# Antibody substitutions against an LprI domain protein

The target was a lysozyme inhibitor LprI N-terminal domain-containing protein from Burkholderiaceae.

Target sequence: MNEPRNHRVGRCLRLALIAAIAFGSVPAQAASFDCNRARLPDEKAICASRQLSELDVEMSVRFQMMMGLVAMGTRGDMGEEQQAWLSARKKCAANQTCLLAAYRQRIQTLKNEYAQLASRGPF

Starting Fv, with heavy (HC) and light (LC) chains each numbered sequentially: VH: EVQLVESGGGLVQPGGSLRLSCAASGFTFSDYDMVWVRQAPGKGLEWVAFINDDGSNKYYADTMKGRFTISRDNSKNTLYLQMNSLRAEDTAVYYCTRDTDYIYMFDVWGQGTLVTVSS VL: DIQMTQSPSSLSASVGDRVTITCSASSSVRRVYWYQQKPGKSPKPWIYRTSNLQSGVPSRFSGSGSGTDFTLTISSLQPEDFATYYCQHQDFFTATFGQGTKVEIK

This is the structural model for those sequences.
């Protein structure tokens, strides 16, 4: 009998280990960069703010979902737009008002792009 | 030299089926998204279908949806177009072409294969 | 779906003429692409991202435009420029070609 990955014991232990590892990684909550390696003023400010960290996660999820739905030149354009936006965010440095406005505007842009894509449905 | 060669075109009756192949050489096929474009005699270019590099994403022009299936076999460096329920308006030269990974242009085109749908 | 309309559908011009082909989108687009096709041949990439010449394209060609209106210009038409030119837009996961502009020599 092959050693089964003991589903009864292994599943519980692996889930507990995954949860503990994920909990230990909670300080690195931003999705567009690793907070454990944050060195730039904007990155540090985002990682120190729950509000900004949550906006970064929302922005990143919306961007990643769009990248999975687009192709050809549009996919390339959206990738370039994201890089340009990250460069603009960097210019905010640690300024909270600048960072909040940047995230809110970017999230709205991504929402508008998704609405345009969704209007082409069904797929 | 980078090359794409289509085959499988021919004469088929309305309602019939045909499978086109596109053989790729001179580049790493599995790194590139691929596209079918067609051109009716004396008419312009019309995009038909898209498939990404690993085959996980496929998109079709609205008029081909449900009738055409794009696929690829990366182990054989071959792109396919399965065409079902063919109509007279599907009569065209069918080109396979490669979508570039940085300028997003259809940069390499085959010579095309003619599909004629006629009674 | 964004429609791409080229104008004119065809034109006749003499060697040395300045030729302008337009491509109009039904709504604002970021950029367009241009292809050249000679009779009996497959299309060739010509201009990418509105204004960038593909490798091997003569400098007498240029592309410009923004919003809904884009142009391909040949500053001094040569006999080898006799072809049909297609503009293209790519939108989300689709591509749309204009109907083409046939350039003929008088």
């Amino acid at each position: 009998m092959n050693e089964p990955r003991n589903h009864r014991v292994g599943r519980c232990l692996r889930l507990a280990l995954i949860a503990a590892i994920a909990f230990g990684s909670v300080p690195a909550q931003a999705a567009s960069f690793d907070c454990n390696r944050a060195r730039l003023p904007d990155e540090k400010a985002i990682c120190a703010s729950r509000q900004l960290s949550e906006l970064d996660v929302e922005m990143s999820v919306r961007f990643q979902m769009m990248m999975g739905l687009v192709a050809m030149g549009t996919r390339g354009d959206m990738g370039e737009e994201q890089q340009a936006w990250l460069s603009a965010r960097k210019k905010c440095a640690a300024n909270q008002t600048c960072l909040l406005a940047a995230y809110r505007q970017r999230i709205q842009t991504l929402k508008n792009e998704y609405a345009q894509l969704a209007s082409r449905g069904p797929f | 030299e980078v090359q794409l060669v289509e085959s499988g075109g021919g004469l088929v009756q309305p309602g019939g089926s045909l499978r086109l192949s596109c053989a790729a050489s001179g580049f790493t096929f599995s790194d590139y998204d691929m596209v079918w474009v067609r051109q009716a005699p004396g008419k312009g270019l019309e995009w038909v279908a898209f498939i990404n590099d690993d085959g996980s994403n496929k998109y079709y022009a609205d008029t081909m949806k449900g009738r055409f299936t794009i696929s690829r076999d990366n182990s054989k460096n071959t792109l396919y177009l399965q065409m079902n329920s063919l109509r007279a308006e599907d009569t065209a030269v069918y080109y396979c072409t490669r979508d570039t990974d940085y300028i997003y242009m259809f940069d390499v085109w085959g010579q095309g294969t003619l599909v004629t749908v006629s009674s | 779906d964004i429609q791409m309309t080229q104008s004119p559908s065809s034109l006749s011009a003499s060697v040395g003429d300045r030729v302008t082909i337009t491509c109009s989108a039904s709504s604002s687009v970021r950029r367009v692409y241009w292809y050249q096709q000679k009779p009996g041949k497959s299309p060739k990439p010509w201009i990418y991202r509105t204004s960038n010449l593909q490798s091997g394209v003569p400098s007498r060609f240029s592309g410009s435009g923004s919003g809904t209106d884009f142009t391909l210009t040949i500053s001094s038409l040569q006999p080898e420029d006799f072809a049909t030119y297609y503009c293209q837009h790519q939108d989300f996961f689709t591509a749309t070609f204009g109907q083409g502009t046939k350039v003929e020599i008088k």

Every structure and every effect on binding here was computed, not measured.

## The light-chain loops

Swapping in tyrosine in place of LC Arg30 and isoleucine in place of LC Phe92 was predicted to leave a far weaker binder. LC Arg30 had formed a salt bridge with target Glu81, while LC Phe92 had nestled among target Val70, Met78, Gln116, Leu117 and Arg120. The variant could not be placed reliably, so its contacts offered no explanation. The starting design remained the incumbent, the best so far and the base for the next variant.

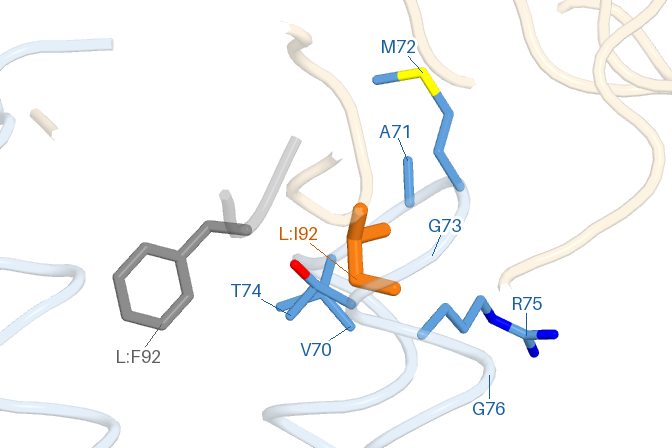
Isoleucine (orange) in place of LC Phe92 (gray), overlaid on the earlier pose, with target Val70 through Gly76 in blue. Throughout, dashed lines are the polar contacts of just the one model drawn; the text follows the consensus of the predictions, so the two can differ.

The short version for asparagine in place of LC Phe93: likely better binding. The ring had rested against target Leu117 and Phe123, whereas asparagine hydrogen-bonded to the backbone of target Leu69 and lay against Val70. Satisfying a backbone polar group was apparently worth more here than the aromatic contact. This variant became the incumbent.

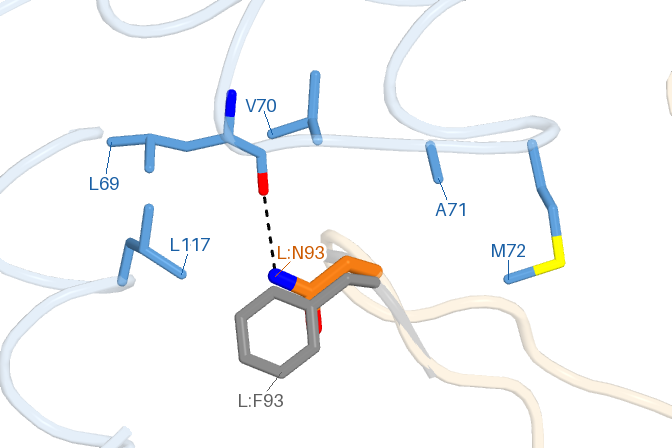
Asparagine in place of LC Phe93, with the old binder overlaid on the new pose, near target Leu69, Val70 and Leu117.

## The heavy-chain edge

Introducing lysine in place of HC Asn57 and serine in place of HC Tyr102 increased predicted affinity. The old residues had only grazed target Gly68 and Val9, respectively. The serine found no lasting partner and the lysine sat near the like charge of target Arg75, so the contacts did not explain the gain. Both substitutions were carried forward.

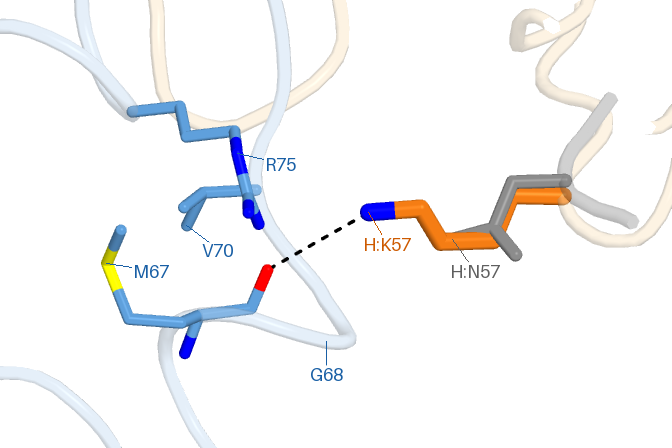
Lysine in place of HC Asn57, near target Gly68, Val70 and Arg75.

Introduced into the incumbent, glutamine in place of HC Lys57 gave roughly conserved predicted affinity. It removed the positive charge beside target Arg75 and hydrogen-bonded to the backbone of target Gly68 and Val70. Those bonds may only have repaid the cost of shedding water. Lysine stayed.

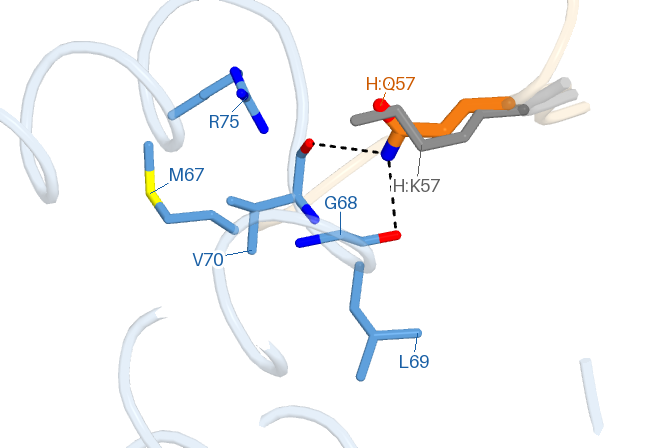
Glutamine in place of HC Lys57, near target Gly68, Val70 and Arg75.

## The charged rim and LC CDR3

Swapping in leucine in place of LC Arg49 was predicted to weaken binding. The arginine had paired with target Asp77 and Glu80, while leucine made no steady contact. HC Tyr104 picked up a hydrogen bond to target Glu80, but LC Arg30 lost its bridge to target Glu113. This acidic stretch of helix seemed to want a positive partner, and the arginine was kept.

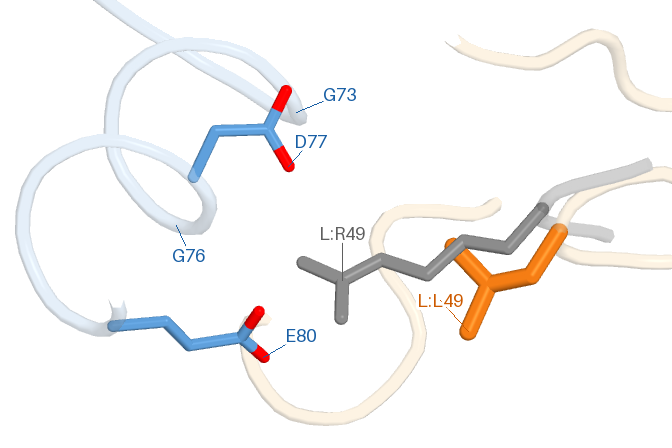
Leucine in place of LC Arg49, near target Asp77 and Glu80.

In short, leucine in place of LC Asp91 with valine in place of LC Phe92 likely meant far worse binding. Leucine lay against target Arg120 but could not replace the aspartate's salt bridge to it. Of the ring's broad packing, valine retained only target Leu117, and the backbone hydrogen bond to target Ala71 disappeared. The pose shifted too. Either substitution could have been responsible, and neither was kept.

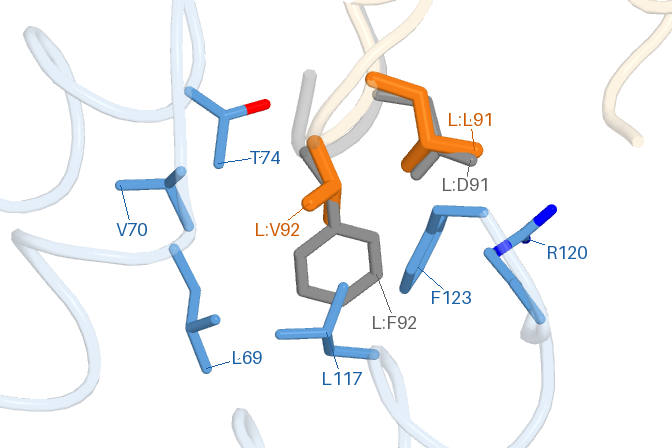
Leucine in place of LC Asp91 and valine in place of LC Phe92, with the old binder overlaid on the new pose, near target Thr74, Leu117 and Arg120.

Introducing histidine in place of LC Arg31 and isoleucine in place of LC Thr94 decreased modelled affinity. Histidine, shorter and mostly neutral, merely brushed target Asp77, the arginine's salt-bridge partner. The threonine had skimmed target Met72, whereas isoleucine leaned on target Arg120. Meanwhile LC Phe92 lost that arginine, and LC Asn93 lost target Leu69 and Val70. Lost charge and a disturbed loop were both plausible causes, and the incumbent stood.

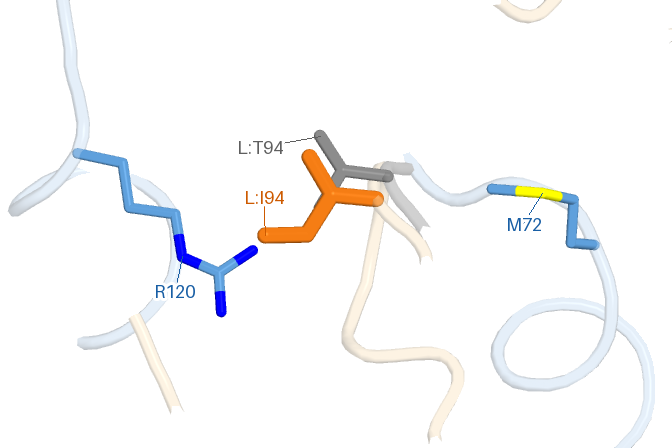
Isoleucine in place of LC Thr94, near target Met72 and Arg120.

## HC CDR2 and LC CDR3

Introduced together, asparagine in place of HC Lys57 and phenylalanine in place of LC Asn93 compromised predicted affinity. Both restored starting residues. HC Asn57 avoided the like charge at target Arg75 and bonded to the backbone of Gly68, while LC Phe93 abandoned target Leu69 and Val70 for Leu117 and Phe123. The result fitted the earlier preference for LC Asn93 without isolating it, and both reversions were dropped.

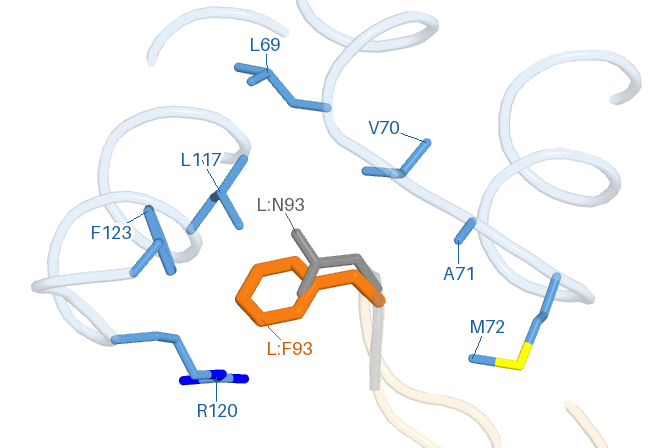
Phenylalanine in place of LC Asn93, near target Leu69, Val70, Leu117 and Phe123.

Swapping in arginine in place of both HC Lys57 and LC Phe92 was predicted to leave a weaker binder. HC Arg57 bonded to the backbone of target Gly68 and Val70 but still faced Arg75. LC Arg92 kept its backbone bonds and reached target Glu113, yet gave up target Met66, Val70 and Met78 and brought positive charge near Arg120. New polar contacts may not have compensated for lost hydrophobic packing. The incumbent was retained.

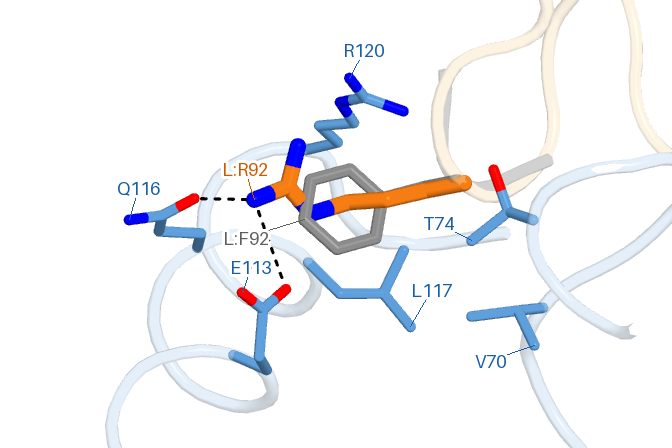
Arginine in place of LC Phe92, with the old binder overlaid on the new pose, near target Glu113, Gln116 and Arg120.

## The light-chain salt bridges

The short version for threonine in place of LC Asp91: likely worse binding. The salt bridge to target Arg120 gave way to a glancing contact with target Thr74. The pose shifted, and although HC Asp62 took up target Arg120, LC Arg30 and LC Arg49 lost their bridges to target Glu113 and Asp77, respectively. The aspartate, which was kept, probably helped orient the light chain.

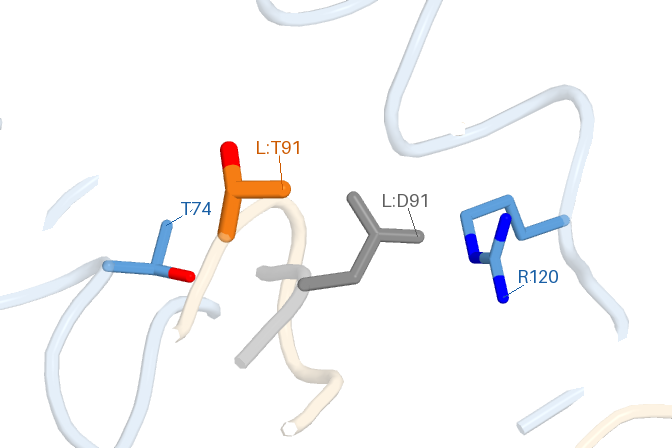
Threonine in place of LC Asp91, near target Thr74 and Arg120.

Introducing threonine in place of LC Arg49 lowered predicted affinity. The bridges to target Asp77 and Glu80 vanished, with nothing gained elsewhere. A small polar residue had now fared like hydrophobic leucine, suggesting that the site needed arginine's charge and reach. Arginine stayed.

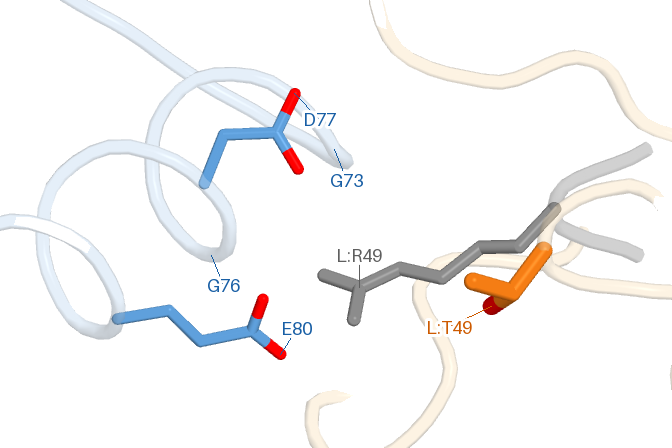
Threonine in place of LC Arg49, near target Asp77 and Glu80.

## The CDR3 loops

Introduced into the incumbent, glycine in place of HC Tyr104 and leucine in place of LC Phe92 improved computed affinity. The tyrosine had covered target Gly73 and Gly76, whereas glycine only skimmed Met72 and Gly73. Leucine let go of target Met66 and Met78 but preserved the packing against Val70, Gln116, Leu117 and Arg120 and the backbone bonds to Ala71 and Thr74.

Elsewhere, HC Lys57 gained target Gly68 and Leu69, HC Tyr59 gained target Phe123, and LC Asn93 released target Leu69 and Val70. Leucine, branching farther from the backbone than isoleucine or valine, may have fitted where they did not, but neither substitution could be credited alone. This variant became the incumbent.

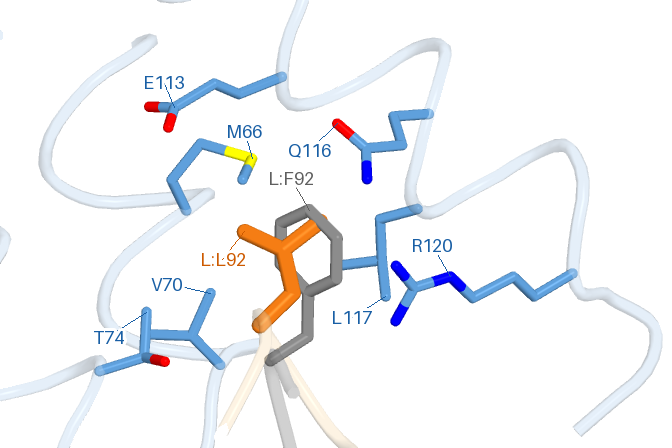
Leucine in place of LC Phe92, near target Val70, Gln116, Leu117 and Arg120.

## Around the target's Ala71–Met72 loop

Swapping in aspartate in place of HC Lys57 and glycine in place of LC Arg49 was predicted to leave a far weaker binder. The lysine had bonded to the backbone of target Gly68 and Val70, but aspartate scarcely reached Gly68 and formed no bridge to Arg75. Glycine forfeited target Asp77 and Glu80, and the pose moved. Losing LC Arg49 probably hurt again, though the aspartate's share was unknown. Neither was kept.

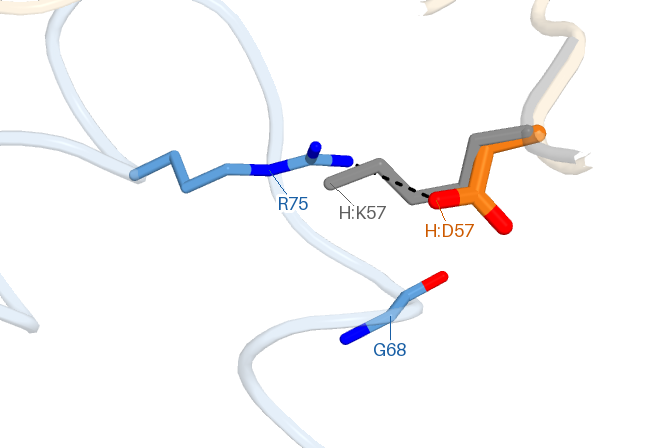
Aspartate in place of HC Lys57, with the old binder overlaid on the new pose, near target Gly68 and Arg75.

In brief, glutamine in place of LC Tyr33 likely meant worse binding. The tyrosine had only brushed target Gly73, and glutamine made no stable contact. However, LC Gln90 moved its hydrogen bond from the backbone of target Gly73 to that of Met72, and LC Arg31 traded target Glu80 for Gly73. The ring perhaps positioned its neighbours, and it was retained.

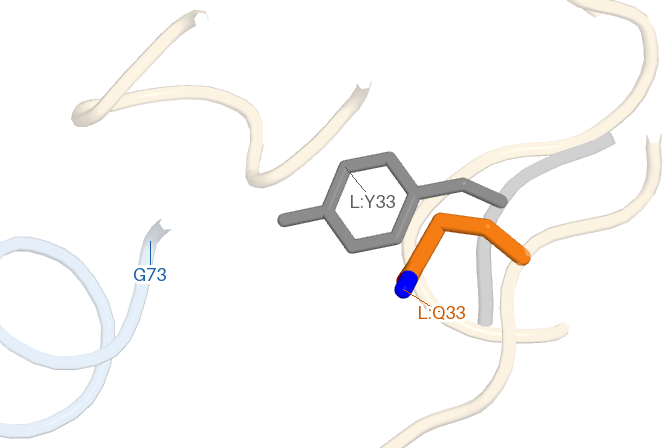
Glutamine in place of LC Tyr33, near target Gly73.

Introducing valine in place of HC Phe50 sharply decreased predicted affinity. The ring had spanned target Ala71 and Met72, while valine reached only Met72. HC Trp47 also came against that methionine, but HC Lys57 lost its hold on target Leu69 and Val70. The ring's bulk seemed important for seating this loop, and the incumbent stood.

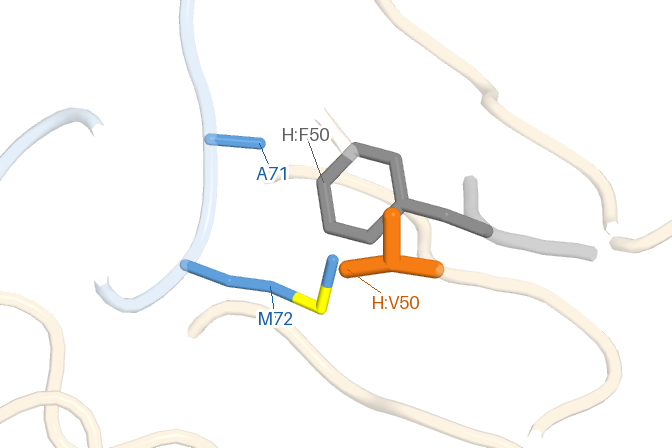
Valine in place of HC Phe50, near target Ala71 and Met72.

Introduced together, asparagine in place of HC Tyr59 and glycine in place of LC Ala95 compromised modelled affinity. The tyrosine had bonded to the backbone of target Leu69 and lain across Leu69, Ala71 and Phe123, whereas asparagine only grazed Ala71 and Phe123. Glycine nearly lost the alanine's contact with target Met72. Thinner packing at either site could have explained the result, and both were discarded.

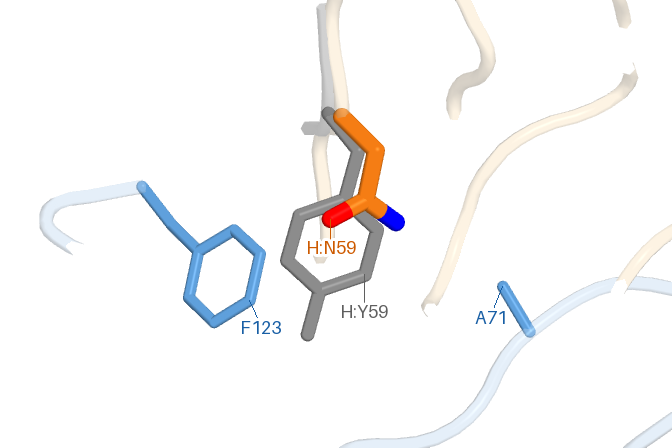
Asparagine in place of HC Tyr59, with the old binder overlaid on the new pose, near target Ala71 and Phe123.

## The whole interface

The best design carried HC Lys57, HC Ser102, HC Gly104, LC Leu92 and LC Asn93. Its interface was confidently modelled, and it was predicted to bind far better than the starting Fv.

Final sequence: VH: EVQLVESGGGLVQPGGSLRLSCAASGFTFSDYDMVWVRQAPGKGLEWVAFINDDGSKKYYADTMKGRFTISRDNSKNTLYLQMNSLRAEDTAVYYCTRDTDSIGMFDVWGQGTLVTVSS VL: DIQMTQSPSSLSASVGDRVTITCSASSSVRRVYWYQQKPGKSPKPWIYRTSNLQSGVPSRFSGSGSGTDFTLTISSLQPEDFATYYCQHQDLNTATFGQGTKVEIK

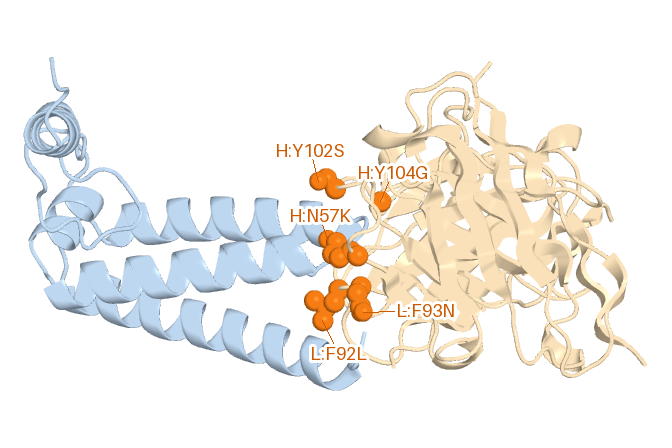
The final complex, with the target pale blue, the binder pale orange and side chains that differ from the start as orange spheres.

The predictions favored a hydrophobic cradle for target Ala71 and Met72, with a large aromatic at HC 50 supported by HC Tyr59, HC Phe106 and LC Ala95. At LC 92 they favored leucine or phenylalanine against target Val70 and Leu117. Isoleucine, valine and arginine there appeared only in poorer variants, though always alongside another substitution.

Around that core they favored complementary charge: LC Arg49 for target Asp77 and Glu80, LC Asp91 for target Arg120 and, less certainly, LC Arg30 and LC Arg31 for the target's acidic surface. Asparagine was preferred to phenylalanine at LC 93, although its partners had changed to target Leu117 and Arg120 by the end. HC 57 accepted lysine or glutamine about equally.

The predictions argued against shrinking the cradle, neutralizing the light-chain salt bridges, or treating a residue such as LC Tyr33 as dispensable because it scarcely met the target.